# A minibinder against an Enterococcaceae PTS sugar transporter subunit IIA

The binder covers a patch of PTS sugar transporter subunit IIA where hydrophobic side chains rise from strands, flanked by helices and largely polar loops. It meets this Enterococcaceae protein with its own strands and the loops between them.

Target sequence: MQQGRILKVGEQAVDKEENILIFFGENITEGLRPYSVVQSIDEPEKIELSVGDKILFGQQEYQVTYVGRLVNQNLQTIQHTSFVFSDEPQDKLTSSVYLTPAKLPDISAGMTITYC

Starting binder, 64 residues: EFNMEGYDVLVEWPNEGKRILIVITDKKGNIVAEALLFSSGKVVKSAKSPSARRVLEKVIKRVQ

The predicted pose of the binder on its target:
């Protein structure tokens, strides 16, 4: 179990027309910060997501339904992933994490994210 | 993921390919350039150096 903390939610990171959140660590460049959620993960090298795992955004529970081939490497190295809140991925070529239920969580700076 | 001019290049198509995300890292693992391409045609990009920007522009052209 690993935990991260949301440091900043970009002013354009959440789009109600799309069920995606793009996460980066603190080393993101300035250009994408408005479109991203910045988090700091404790011991990111220990994260290993698998289908069936849970991710909590605060107290909001989601279940992992698909993990792209590069997800764990990217989380472990640069703390980056794209969360897609959809019940079924279309192609296995994505490097995103798919989560159920298919709805965006409420998120805010200071929120703890738990990787179960 | 592939290498171009000494940089590691990651290209992602999250949300069923409706977005294209490009992340460029140097040999030390530092992010030096990024881009987000929207289905509307909007492009957001940032780079820390002229060489990283040149690689970023080449990758953007390649994926469009």
């Amino acid at each position: 179990m690993q935990q991260g903390r949301i440091l900043k939610v970009g002013e354009q990171a959440v789009d109600k027309e799309e069920n995606i959140l793009i996460f980066f660590g603190e080393n993101i460049t300035e250009g994408l910060r408005p479109y991203s959620v910045v988090q700091s993960i404790d011991e990111p090298e220990k994260i290993e997501l698998s289908v069936g795992d849970k991710i909590l955004f605060g107290q909001q529970e989601y279940q992992v339904t698909y993990v792209g081939r590069l997800v764990n490497q990217n989380l472990q190295t640069i703390q980056h992933t794209s969360f897609v809140f959809s019940d079924e991925p279309q192609d296995k070529l994505t490097s995103s994490v798919y989560l159920t239920p298919a709805k965006l969580p409420d998120i805010s700076a200071g929120m703890t994210i738990t990787y179960c | 993921e592939f290498n171009m001019e000494g940089y590691d290049v990651l290209v992602e198509w999250p949300n069923e390919g409706k977005r294209i995300l490009i992340v460029i890292t140097d040999k030390k693992g530092n992010i030096v350039a990024e881009a987000l391409l929207f289905s509307s045609g909007k492009v957001v990009k940032s780079a820390k150096s002229p060489s990283a920007r040149r690689v970023l522009e080449k990758v953007i052209k390649r994926v469009q």

Every structure and outcome here reflects a model's view of the interface, and none comes from the lab. Each mutant is made from the best design so far, the incumbent, and compared with it.

## The target's His80 and the surface around Ile78

With binder glutamate 12 changed to lysine, predicted binding drops steeply. Glu12 hydrogen-bonds to the target's His80 and Ser95, whereas the lysine mutant cannot be placed on the target with confidence. Lysine reverses the charge and cannot accept hydrogen bonds as a carboxylate does, which probably disrupts this polar attachment. Glu12 stays.

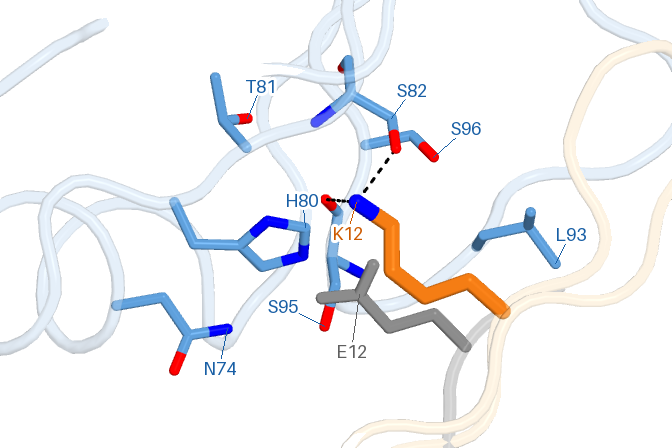
Glutamate 12 to lysine, with the old side chain in gray, the new one in orange, and target residues including His80, Ser82 and Ser95 in blue. Only one of the repeated predictions is pictured each time, with dashes for its possible hydrogen bonds; the discussion ignores those that don't recur across predictions.

Mutating glycine 29 to histidine in the binder strengthens predicted binding. The loop glycine only grazes the target's Ile78, but histidine rests against target Thr77, and binder Thr25 gains contact with Ile78. Adding a side chain seems to extend the interface along this target helix. The mutant becomes the incumbent.

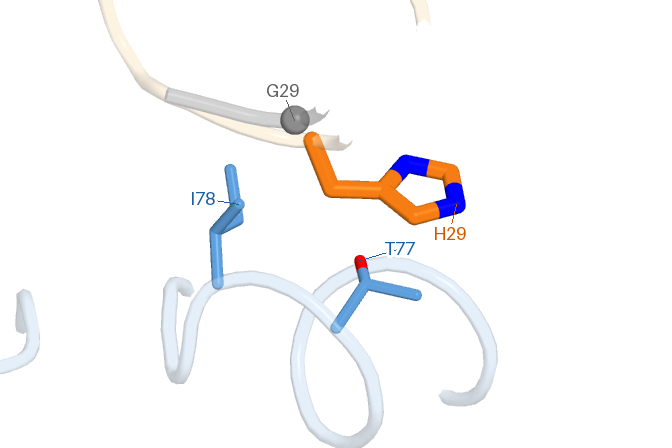
Glycine 29 to histidine, beside target Thr77 and Ile78.

If the binder's valine 23 is changed to threonine, binding is predicted to go up. Valine sits against the target's Phe24, while threonine only brushes Phe24 and Ile78. Elsewhere, binder Glu34 gains contact with Phe24 and binder Ser46 hydrogen-bonds to the target's Gly31 backbone, although binder Glu12 loses a bond to target Ser82. The benefit may lie in how the neighboring strands settle, since the local contact gets lighter. Thr23 is carried forward.

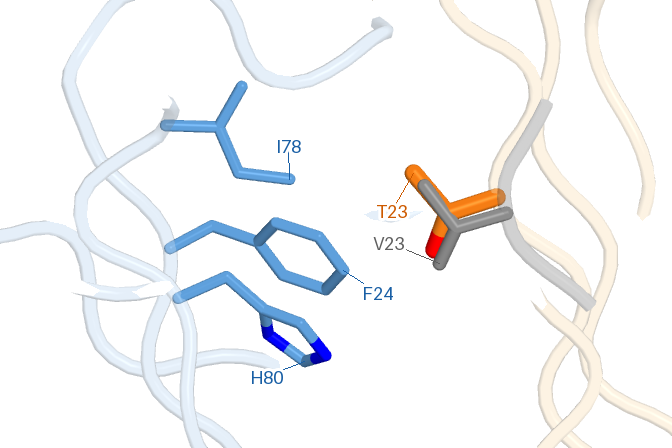
Valine 23 to threonine, with target Phe24, Ile78 and His80.

## The fourth strand and the binder's periphery

The joint effect of valine 32 to tyrosine and leucine 36 to alanine is reduced predicted binding. Binder Val32 lightly touches target Thr29, and tyrosine finds no lasting partner. Binder Leu36 lies against target Leu32 and Tyr35, whereas alanine scarcely reaches Leu32. Other contacts rearrange: binder Leu21 and Ile31 leave target Phe24, while binder Arg19 and Leu21 meet target Ile22. Lost hydrophobic packing is a plausible cause, but neither mutation can be blamed alone, and neither is kept.

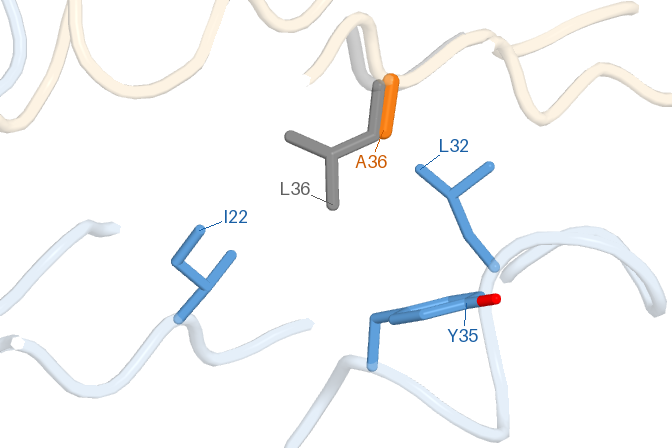
Leucine 36 to alanine, with target Ile22, Leu32 and Tyr35.

Against the incumbent, glutamate 34 to glutamine is predicted to bind far better. Both side chains touch the target's Phe24, Thr29 and Leu32, and both hydrogen-bond to the side chain and backbone of Thr29. The only added contact is between binder Ile31 and target Asn27. A likely explanation is that taking a charge out of water is costly in this partly hydrophobic site, and a neutral amide makes the same bonds more cheaply. Gln34 joins the incumbent.

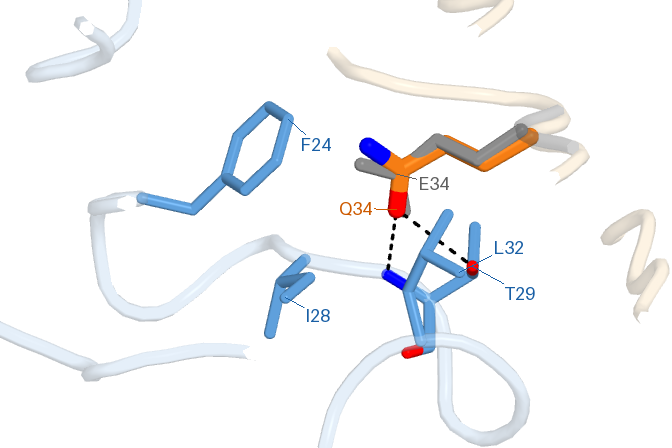
Glutamate 34 to glutamine, among target Phe24, Ile28, Thr29 and Leu32.

With aspartate 8 changed to glutamate, modelled binding holds steady. Neither side chain, on the binder's second strand, keeps any contact with the target, so the extra length appears to have nothing to reach. Asp8 remains.

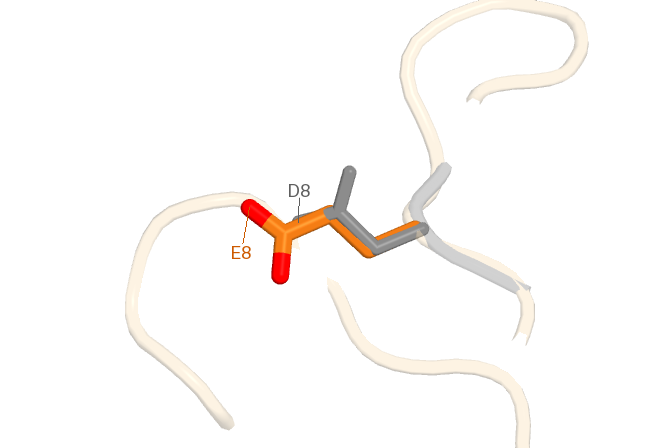
Aspartate 8 to glutamate, with no target residue near enough to draw.

Mutating glutamate 16 to aspartate leaves predicted binding about as it is. Glu16, in a binder loop, has no stable partner in the incumbent. Aspartate touches the target's Gln90 but also approaches the like charge of its Asp91, so a small gain and a small penalty may cancel. The mutation is not kept.

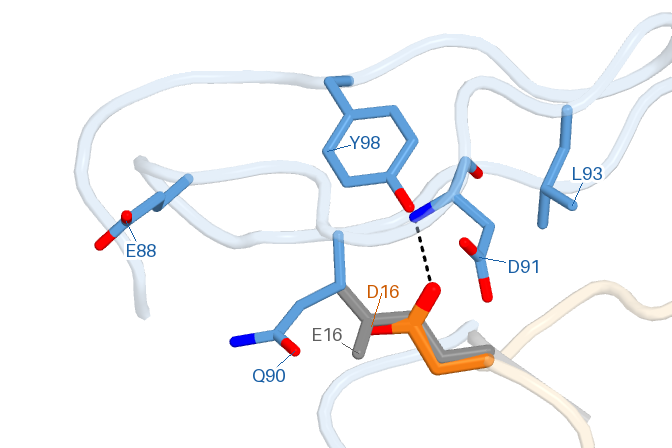
Glutamate 16 to aspartate, near target Glu88, Gln90 and Asp91.

## Around the target's Phe24

If glutamine 34 is changed to tyrosine, binding is expected to fall sharply. Binder Gln34 fits against the target's Phe24 and Leu32 while bonding to its Thr29, but with tyrosine the model finds no reliable arrangement of the complex. The ring is probably too bulky, and its hydroxyl a poor substitute for the amide. The incumbent stands.

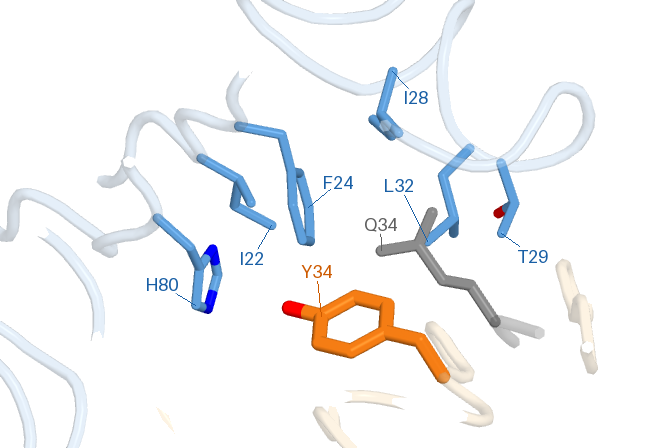
Glutamine 34 to tyrosine, with target residues including Phe24, Thr29 and Leu32.

The effect of glutamine 34 to tryptophan is a large loss of predicted binding. Again the binder's placement is too uncertain for new contacts to be read. Taken together, the variants suggest that this site needs a slim side chain able to hydrogen-bond to target Thr29, preferably without a charge. Gln34 is retained.

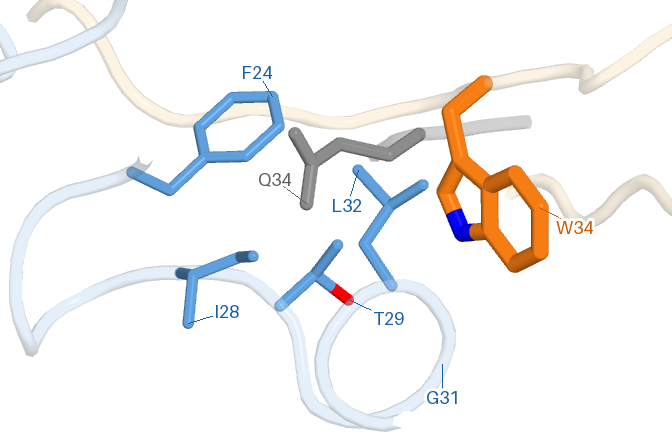
Glutamine 34 to tryptophan, with target Phe24, Ile28, Thr29, Gly31 and Leu32.

Compared with the incumbent, leucine 21 to serine is computed to bind far worse. Binder Leu21 presses against target Phe24, while serine makes no sustained contact. Binder Asn15 also loses target Ile20, and binder Lys48 loses its packing against target Thr29. A small polar group probably leaves a gap over the hydrophobic patch and loosens the interface more widely. Leu21 stays.

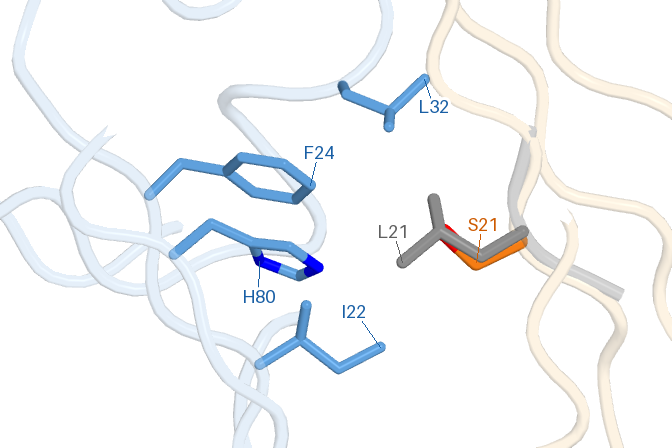
Leucine 21 to serine, with target Ile22, Phe24, Leu32 and His80.

## The edges near the target's Gln90, Tyr35 and Ile20

With glutamate 16 changed to arginine and lysine 42 to valine, predicted binding holds level. Binder Arg16 reaches target Gln90, where glutamate has no steady contact, and the backbone of binder Pro14 gains a hydrogen bond to target Ser96. Valine, however, gives up the lysine's hydrogen bond to target Tyr35. These changes may offset each other, or each may matter little. Neither mutation is carried forward.

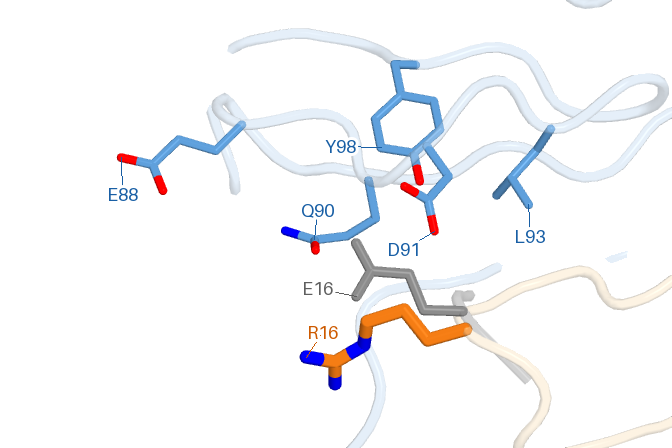
Glutamate 16 to arginine, near target Glu88, Gln90 and Asp91.

Mutating glutamate 1 to serine together with proline 14 to valine strengthens modelled binding. Binder Glu1 skims the target's Leu70 and Gln73, and serine has no regular contact. Binder Val14 lies against target Ile20, just as proline does, so the contacts do not explain the gain. Valine generally suits a strand better than proline, but the credit cannot be divided between the two mutations. Both enter the incumbent.

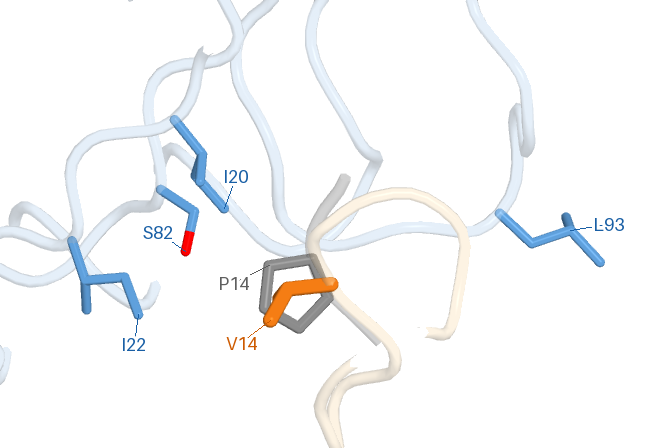
Proline 14 to valine, with target Ile20, Ile22, Ser82 and Leu93.

If valine 14 is changed to leucine, predicted binding stays flat. The longer side chain trades the target's Ile20 for its Ile22, which binder Leu21 now also touches, while binder Asn15 loses Ile20. This looks like an even exchange of hydrophobic contacts, and Val14 remains.

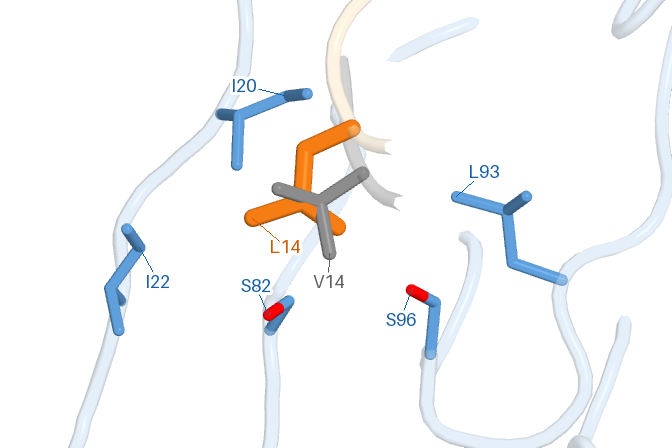
Valine 14 to leucine, with target residues including Ile20 and Ile22.

## Polar positions across the binder's strands and loops

The effect of serine 46 to glutamate is predicted binding comparable to the incumbent's. Binder Ser46 hydrogen-bonds to the target's Thr29 and Gly31 backbone. Glutamate instead lies along target Thr29 and Glu30 and bonds to the backbone of Glu30 and Gly31, while binder Lys48 loses its bond to the target's Asn27 backbone. Both serine and glutamate suit the exposed backbone amides at the start of a helix, which may explain the tie. Ser46 is kept.

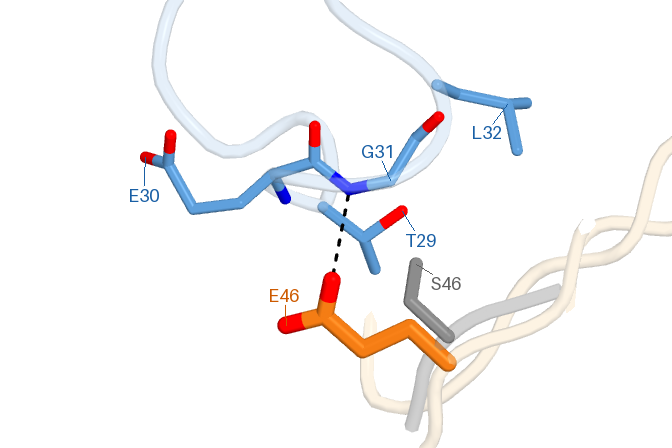
Serine 46 to glutamate, beside target Thr29, Glu30, Gly31 and Leu32.

Set against the incumbent, asparagine 15 to threonine is roughly equivalent in predicted binding. Binder Asn15 hydrogen-bonds to target Glu18 and touches target Ile20, and threonine touches both without the bond. Water may compete well enough at this loop to make that bond worth little. Asn15 stays.

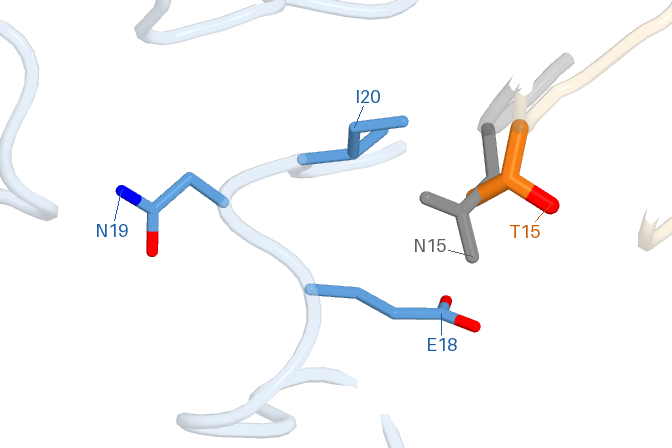
Asparagine 15 to threonine, with target Glu18, Asn19 and Ile20.

With threonine 23 changed back to valine, binding drops in the model. Valine restores firm contact with target Phe24, which threonine only brushes, but binder Val44 loses target Gly31. This agrees with the earlier comparison and again suggests that position 23 affects how the binder's fifth strand meets the target helix. Thr23 is retained.

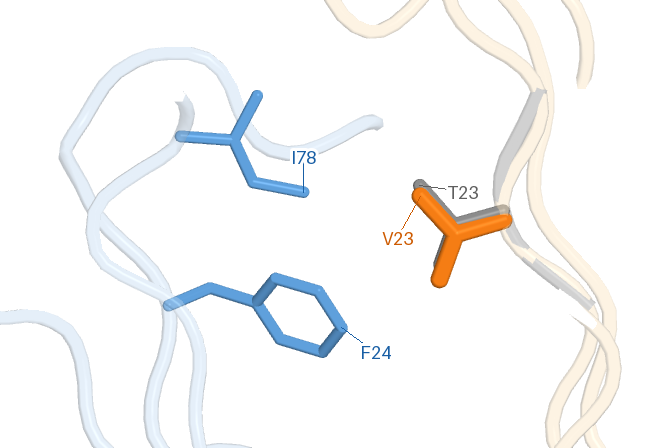
Threonine 23 to valine, with target Phe24 and Ile78.

Mutating glutamate 16 to lysine leaves computed binding essentially unchanged. In this incumbent the binder's glutamate makes glancing contact with target Gln90, and lysine does the same. Tolerance of a charge reversal suggests that the position contributes little, and Glu16 remains.

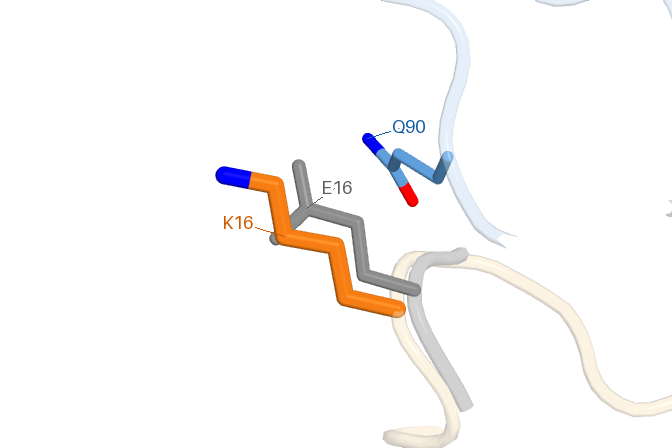
Glutamate 16 to lysine, near target Gln90.

## The whole interface

The best design overall carries glutamate 1 to serine, proline 14 to valine, valine 23 to threonine, glycine 29 to histidine and glutamate 34 to glutamine. It is predicted to bind far better than the starting design, and its interface is modelled with confidence.

Final binder: SFNMEGYDVLVEWVNEGKRILITITDKKHNIVAQALLFSSGKVVKSAKSPSARRVLEKVIKRVQ

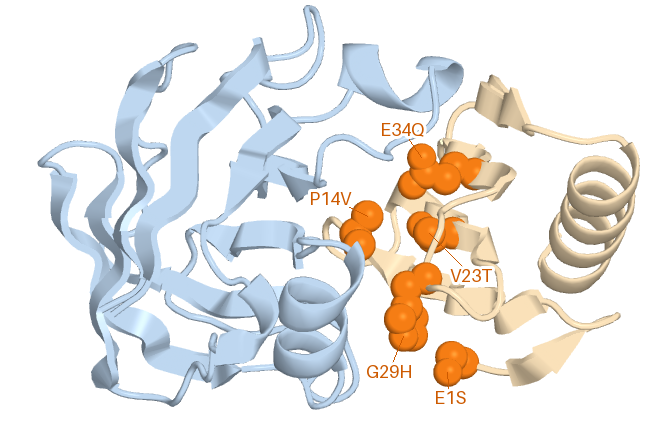
The final complex, with the target in pale blue, the binder in pale orange, and side chains that differ from the start as orange spheres.

The predictions favor a binder built around three positions: glutamate at 12 to hydrogen-bond with target His80, a hydrophobic leucine at 21 against target Phe24, and a neutral glutamine at 34 to bond with target Thr29. They also prefer threonine to valine at 23, and histidine to glycine at 29, where it reaches target Thr77. Binder Ser1 and Val14 are favored as a pair, as is keeping Val32 together with Leu36, which covers target Leu32 and Tyr35.

Binder positions 8, 15 and 46 tolerate the polar substitutions tried, position 14 accepts leucine as well as valine, and position 16 takes either charge. The predictions weigh most heavily against lysine at 12, a small polar side chain such as serine at 21, and a bulky aromatic ring at 34.